# Design review: a nanobody against a DUF4031 domain-containing protein

Target, a DUF4031 domain-containing protein from Actinomycetota: MAVYVDNAFAVGNWGRWTGGGHLQADTPEELHEFAGRIGLRREWFQAKPGRPENDHYDLTRKGRERALELGAVDEDRAAGARRRRVIRQDRQTRGATAQADCW

Starting nanobody: EVQLVESGGGLVQAGGSLRLSCAASGFTDDDGVTYWYRQAPGKQRVVVASINSDGRALYSNSVKGRFTISRDNAKNTVYLQMNSLKPEDTAVYYCARYEYVPKDDTEHWGQGTQVTVSS

Folding the sequences together gives this model.
């Protein structure tokens, strides 16, 4: 199980989110499990239809610090893009395979 | 009135064990997350373990495998069982409970309990 935290809100004024980032994971189950363990409510989840690899929770600075200390992987922008690209490509391959099996 | 009270700290030799308690009162629901933090001399306070309302836990790498967080809902108490203690575990240990994220600033803290691990 792996969850990831970026630093999306490190630069600029994001209000309460300043210094925070996004919490993401390899699967929705891992994401919601970790989020619940650090006290995020499910209604704060941001689904991205069509691009579920972008699904996330927003973290404040303190939330990001807790997540990192409690086992989340610190992910820079390039690493995050590579991870999300792999997820999208895997989904597209499975979708293409499933579509080829249909009439 | 919300109140958190830590207990169970003390002096112990390396390799020993201690069990910390965090007794909570005044909370009207039990769906929050309780954290144990520690603050070593000259260091910032950092989280070492969390337990949510379902009893599911997370641990920092520095304590994973050695510390166990648990809760007793009947006593409204969260415990931190600390085994295989090392001198680097020496710190003031705090329990904290957050009512809701994104209300991170609405935290309830205990006064802390000192844990000292001698070599």
């Amino acid at each position: 199980m792996a969850v990831y935290v970026d630093n999306a809100f490190a630069v600029g004024n994001w209000g309460r989110w300043t210094g925070g980032g996004h919490l993401q994971a390899d699967t929705p189950e891992e994401l919601h499990e970790f989020a619940g363990r650090i006290g995020l409510r499910r209604e704060w989840f941001q689904a991205k239809p069509g691009r579920p690899e972008n699904d996330h929770y927003d973290l404040t600075r303190k939330g990001r610090e807790r997540a990192l200390e409690l086992g989340a992987v610190d992910e820079d922008r390039a690493a995050g893009a590579r991870r999300r690209r792999v997820i999208r490509q895997d989904r597209q391959t499975r979708g293409a395979t499933a579509q080829a099996d249909c009439w | 009135e919300v109140q958190l009270v830590e207990s169970g700290g003390g002096l112990v030799q390396a390799g020993g064990s201690l069990r910390l308690s965090c007794a909570a009162s005044g909370f009207t629901d039990d769906d929050g997350v309780t954290y144990w933090y520690r603050q070593a001399p000259g260091k910032q306070r950092v989280v070492v373990a969390s337990i949510n309302s379902d009893g599911r836990a997370l641990y920092s790498n520095s304590v994973k495998g050695r510390f166990t967080i648990s809760r007793d809902n009947a006593k409204n108490t969260v415990y931190l069982q600390m085994n295989s203690l090392k001198p680097e575990d020496t710190a003031v240990y705090y329990c904290a409970r957050y009512e809701y994220v994104p209300k991170d600033d609405t935290e309830h803290w205990g006064q802390g309990t000192q844990v000292t691990v001698s070599s």

The site was mainly helical. Target F34, I38, W44 and L70 offered nonpolar surface among basic R16, R37, R41, K62 and R66 and acidic E33 and E69. The binder met it with all three CDRs and part of its framework. Numbering is sequential along each chain, not by an antibody scheme.

All structures and binding changes here were computed, not measured. Swaps always refer to the binder.

## 1. D31Y and P102Y

Binder D31 in CDR1 grazed target R41, and the backbone of P102 in CDR3 hydrogen-bonded to target R16. With both swapped for tyrosine, predicted binding was much weaker than at the start. No reliable pose emerged, so contacts could not explain the loss, though either ring may have been too bulky.

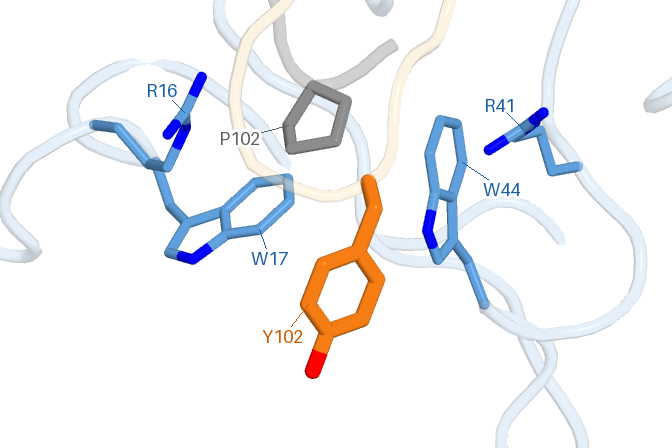
P102Y near target R16, W17 and W44, with the old side chain gray, the new one orange and target residues blue. Each close-up shows one of several predicted models, with close polar atoms joined by dashes; some don't hold up in repeat predictions, and the text doesn't count them.

## 2. V33T, Y100W and D105E

Binder V33 in CDR1 rested on target I38. In CDR3, Y100 lay against target W44, and D105 had no lasting partner. The candidate was expected to be a far weaker binder and could not be placed confidently. Polar threonine beside target I38, or an oversized tryptophan, may have spoiled the fit.

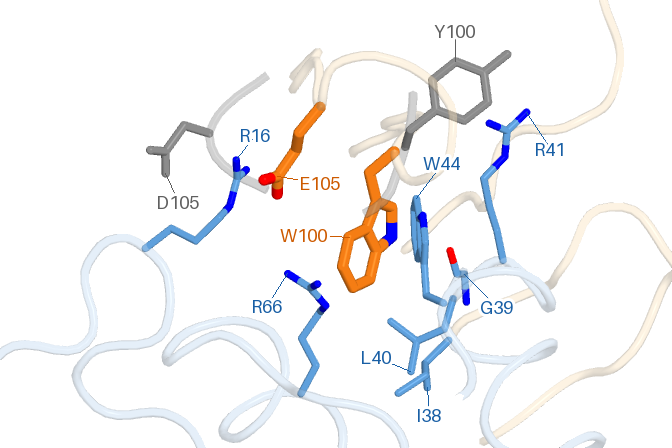
Y100W and D105E with target I38, W44 and R66.

## 3. L58V and Y98E

Binder L58 in CDR2 nestled among target F34, R37 and L70, while Y98 in CDR3 touched and hydrogen-bonded to target R66. The modelled interface deteriorated sharply, leaving no dependable pose. Valine may have been too short to fill leucine's place, but neither swap was tested alone.

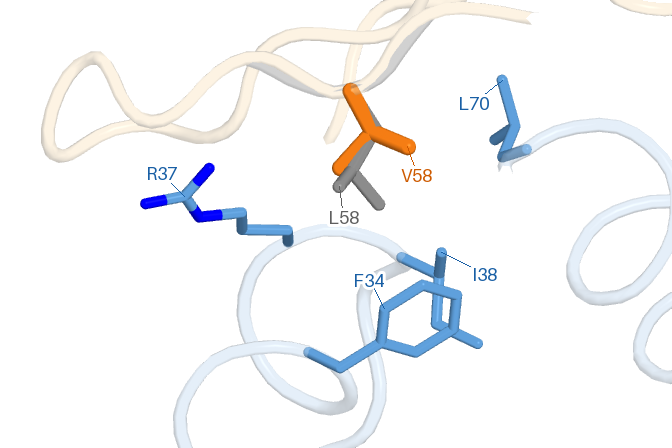
L58V among target F34, R37, I38 and L70.

## 4. Y98V and D105E

This candidate shrank binder Y98, a partner of target R66, and lengthened the unengaged D105. Predicted binding was much stronger, and it became the best design so far.

V98 still packed against target R66, while E105 formed a salt bridge with that arginine and a hydrogen bond to target T60. Framework contacts with target E69 rearranged, and binder Y35 lost its hydrogen bond to the target I38 backbone. The smaller valine plausibly made room for glutamate to reach the arginine, though the swaps' contributions could not be separated.

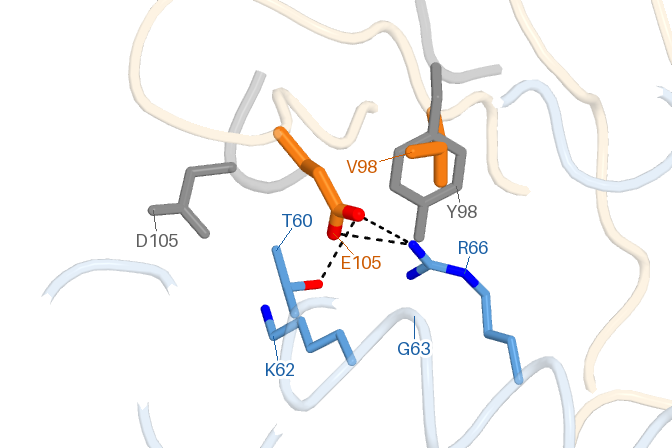
Y98V and D105E with target T60, K62 and R66.

## 5. Y35R, N52D and D104T

Binder Y35 hydrogen-bonded to target R66 and lay against it and L70. Binder N52 bonded to the target G36 backbone and touched R37, while D104 skimmed target R16. The swaps were expected to reduce affinity greatly, and no credible pose remained. Repulsion between the new arginine and target R66 was one possible cause.

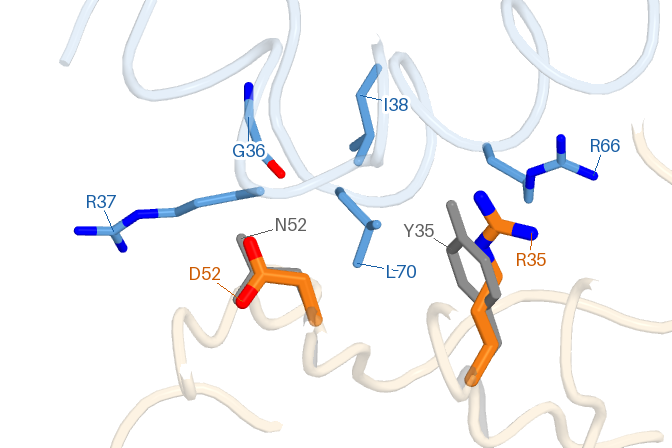
Y35R and N52D near target G36, R37, R66 and L70.

## 6. A57Y, Y100I and K103Y

The backbones of binder A57 and K103 hydrogen-bonded to target R37 and R16, respectively. Binder Y100 bonded to the target I38 backbone and covered G39, L40 and W44. Predicted binding was essentially unchanged, and the swaps were not kept.

Y57 preserved the backbone bond, I100 still met target L40 and W44, and Y103 only brushed target R16. Nonpolar packing seemed sufficient at position 100.

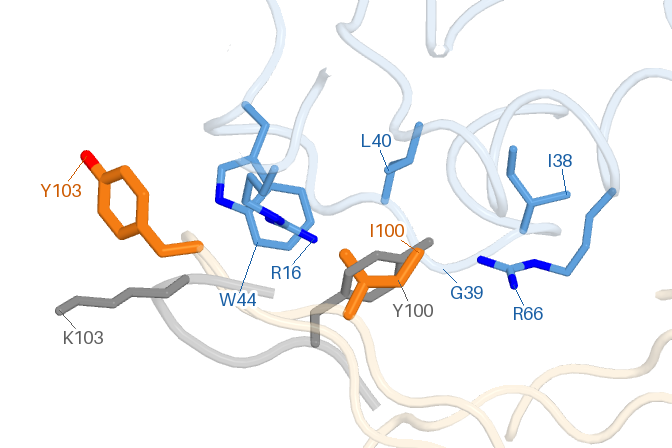
Y100I and K103Y with target R16, L40 and W44.

## 7. R56E, V101D and K103G

Binder R56 in CDR2 paired with target E33 but pressed against the like-charged R37. Binder V101 had no steady contact, and K103 made its backbone bond to target R16. The candidate was expected to bind about equally well and was set aside.

E56 stayed against target R37, D101 remained free, and G103 scarcely reached target R16. Relief of charge repulsion may have offset the lost salt bridge.

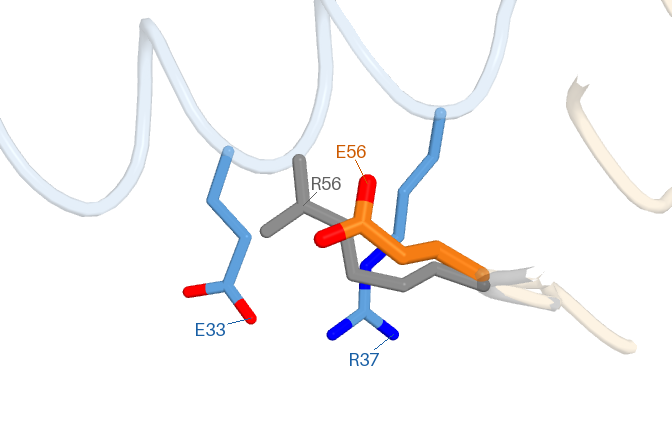
R56E beside target E33 and R37.

## 8. K103Q and E107I

In CDR3, binder K103 held target R16 through its backbone, and E107 formed salt bridges with target K62 and R66. Predicted binding was far weaker after the swaps, with no trustworthy pose. Removing an acid from this basic patch seemed the likelier cause.

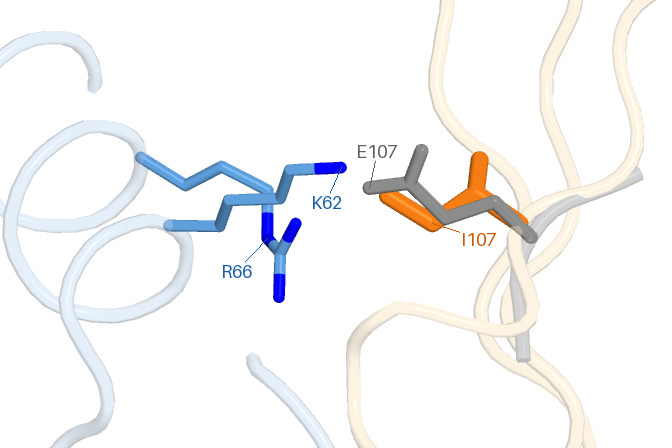
E107I beside target K62 and R66.

## 9. K103R and E107I

Here binder position 103, beside target R16, kept its positive charge, while isoleucine again replaced the acid bridging target K62 and R66. The modelled interface deteriorated greatly.

I107 and R103 made only glancing contact with those partners. Binder V46 and V47 lost contacts with target E69, although binder V33, Y35 and Y37 gained others. The repeated loss pointed toward E107I without isolating it.

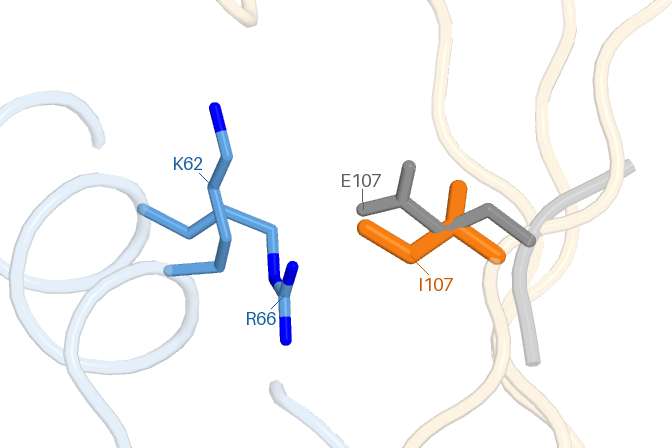
E107I with target K62 and R66.

## 10. Y35W, Y100R and E105R

Binder Y35 contacted target R66 and L70, Y100 lay along target I38 to L40 and W44, and E105 held target T60 and R66. These swaps were expected to reduce affinity severely. No convincing pose was found, perhaps because the added arginines faced an already basic surface.

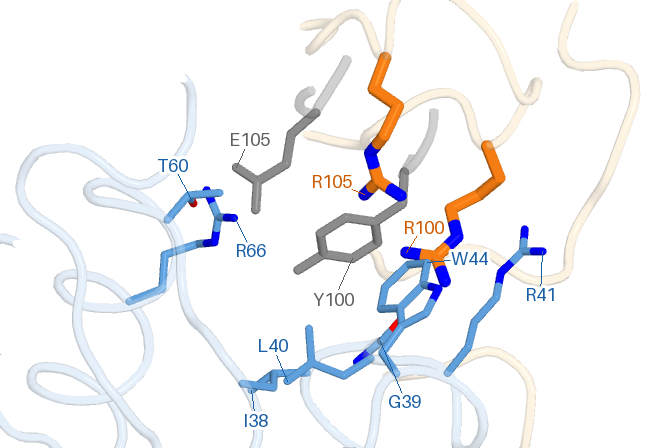
Y100R and E105R with target R41, W44, T60 and R66.

## 11. A57T, D104I and E107I

Binder A57 made a backbone bond to target R37, D104 grazed target R16, and E107 bridged target K62 and R66. The candidate was expected to be a much weaker binder.

T57 retained the bond, I104 leaned on target R16, and I107 touched target K62 but could form no salt bridge. Added nonpolar contact apparently could not replace charge pairing.

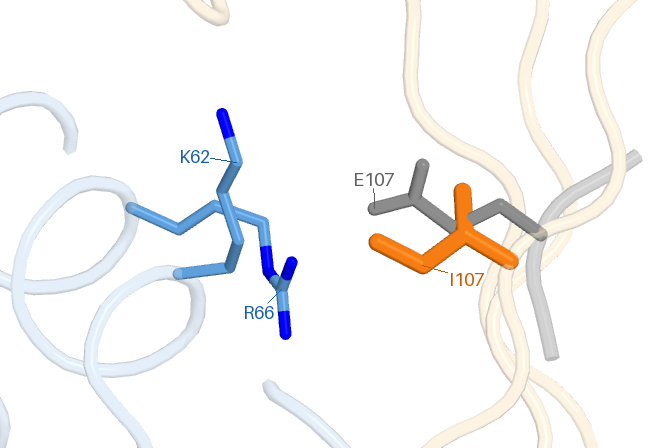
E107I near target K62 and R66.

## 12. E99D, P102G and K103Q

In CDR3, binder E99 had no stable partner, P102 brushed target R16, and the K103 backbone bonded to that arginine. The modelled interface improved, making this the best design so far.

Q103 settled against target R16, W17 and W44, and binder D104 gained a salt bridge to target R16. D99 stayed unengaged, G102 skimmed target W44, and binder Y100 left target L40. Glycine's flexibility and removal of lysine's charge may together have let the loop reseat.

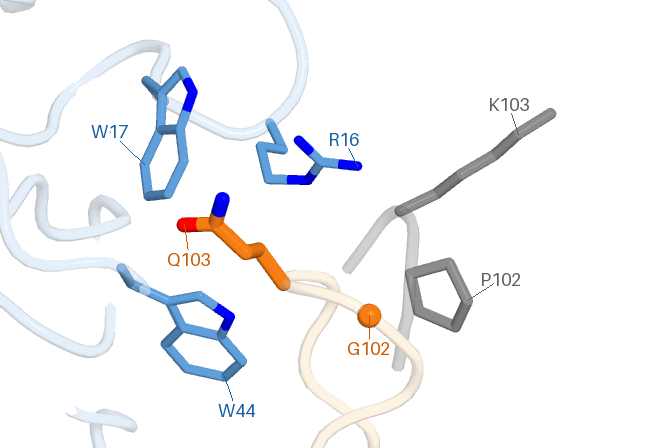
K103Q and P102G with target R16, W17 and W44.

## 13. Y100F and E107D

Binder Y100 now rested on target G39 and W44, and E107 still paired with target K62 and R66. Predicted binding held level, so neither swap was carried forward.

F100 covered target G39, L40 and W44, while the shorter D107 bridged only target K62. The tyrosine hydroxyl appeared dispensable and a shorter acid tolerable, at least together.

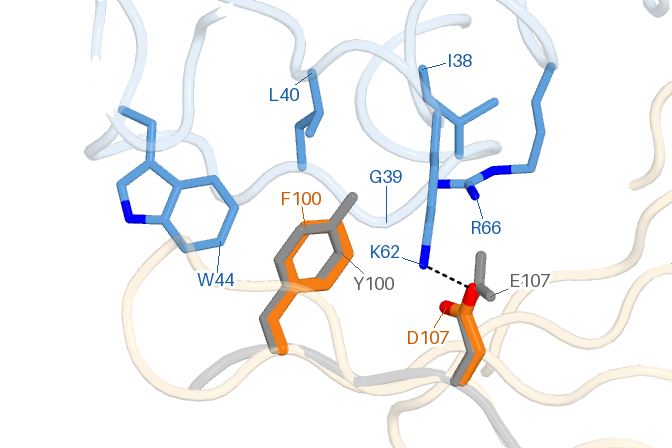
Y100F and E107D with target L40, W44, K62 and R66.

## 14. Y35D and E107D

Aspartate replaced both binder Y35, which lay against target R66 and L70, and E107, the partner of target K62 and R66. Predicted binding became much weaker.

D35 formed a salt bridge to target R66 but lacked the ring's packing, D107 held only target K62, and binder E105 lost its bridge to target R66. Since E107D had been tolerated in candidate 13, Y35D was the probable cause. A complementary charge seemed a poor substitute for the ring.

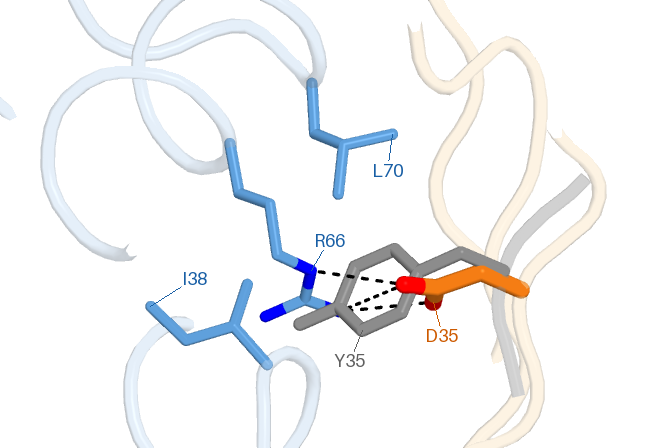
Y35D among target I38, R66 and L70.

## 15. N52Q and Y59L

In CDR2, binder N52 bonded to the target G36 backbone and touched R37, while Y59 barely reached target L70. The swaps were expected to reduce affinity. Both new residues kept those contacts, and binder Y35 regained its bond to the target I38 backbone, so the contacts did not explain the decline.

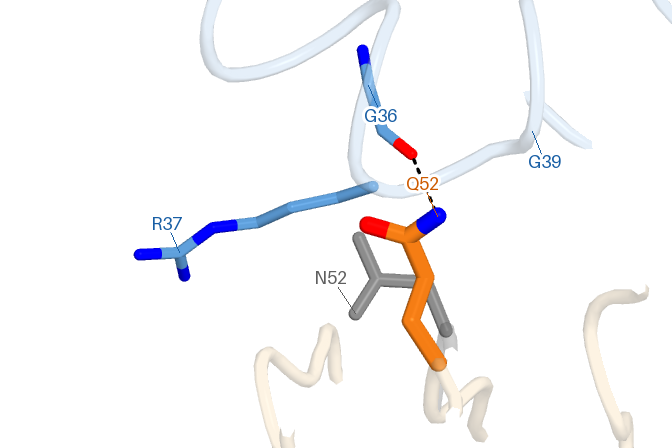
N52Q beside target G36, R37 and G39.

## 16. V33P, Y35H and R56K

Binder V33 sat on target I38, Y35 engaged target R66 and L70, and R56 paired with target E33 beside R37. The modelled interface deteriorated markedly.

P33 shifted to target R37 and G39. H35 touched target I38 and R66 but lost the hydrogen bond and the L70 contact, and K56 touched only target R37. Any of these changes could have contributed.

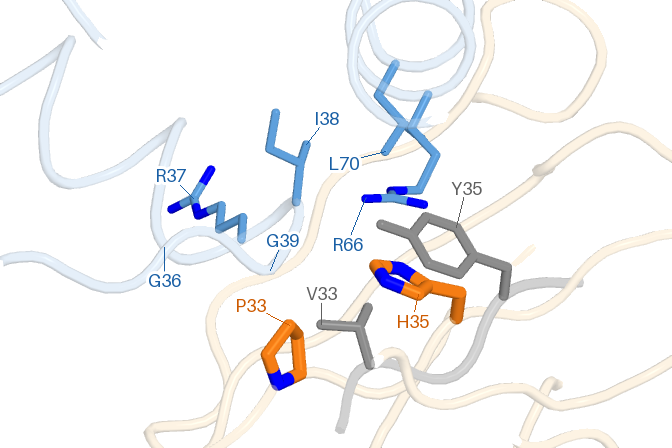
Y35H and V33P with target R37, I38, R66 and L70.

## The final design and what the target wants

Candidate 12 was best overall, carrying Y98V, E99D, P102G, K103Q and D105E. It had a confidently modelled interface and was expected to be a much stronger binder than the start.

Final nanobody: EVQLVESGGGLVQAGGSLRLSCAASGFTDDDGVTYWYRQAPGKQRVVVASINSDGRALYSNSVKGRFTISRDNAKNTVYLQMNSLKPEDTAVYYCARVDYVGQDETEHWGQGTQVTVSS

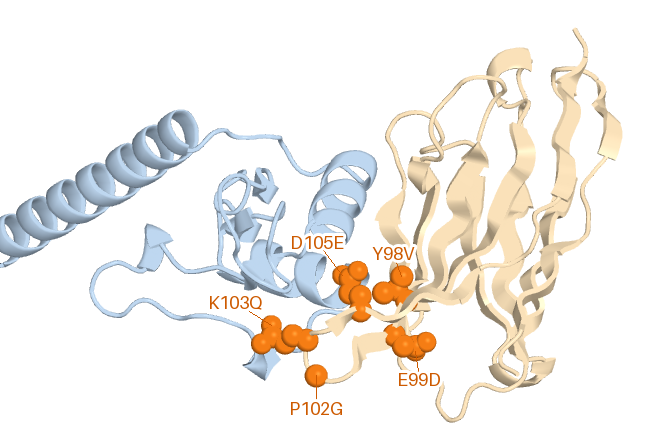
The final complex, with the target pale blue, the binder pale orange and side chains that differ from the start as orange spheres.

The predictions favored an acidic CDR3 against this basic site: binder E105 reaching target T60 and R66 alongside a compact V98, and an acid at 107 facing target K62. They also favored flexible G102 with neutral Q103, in a loop where binder D104 paired with target R16. Position 100 tolerated tyrosine, phenylalanine or isoleucine against target W44.

Elsewhere, the favored designs retained binder Y35 on target R66 and L70, V33 on target I38, L58 against target F34 and L70, and N52 beside target G36. The predictions argued against replacing Y35, putting isoleucine at 107, or adding arginines at 100 and 105. Because every candidate combined swaps, each single-position preference remained an inference.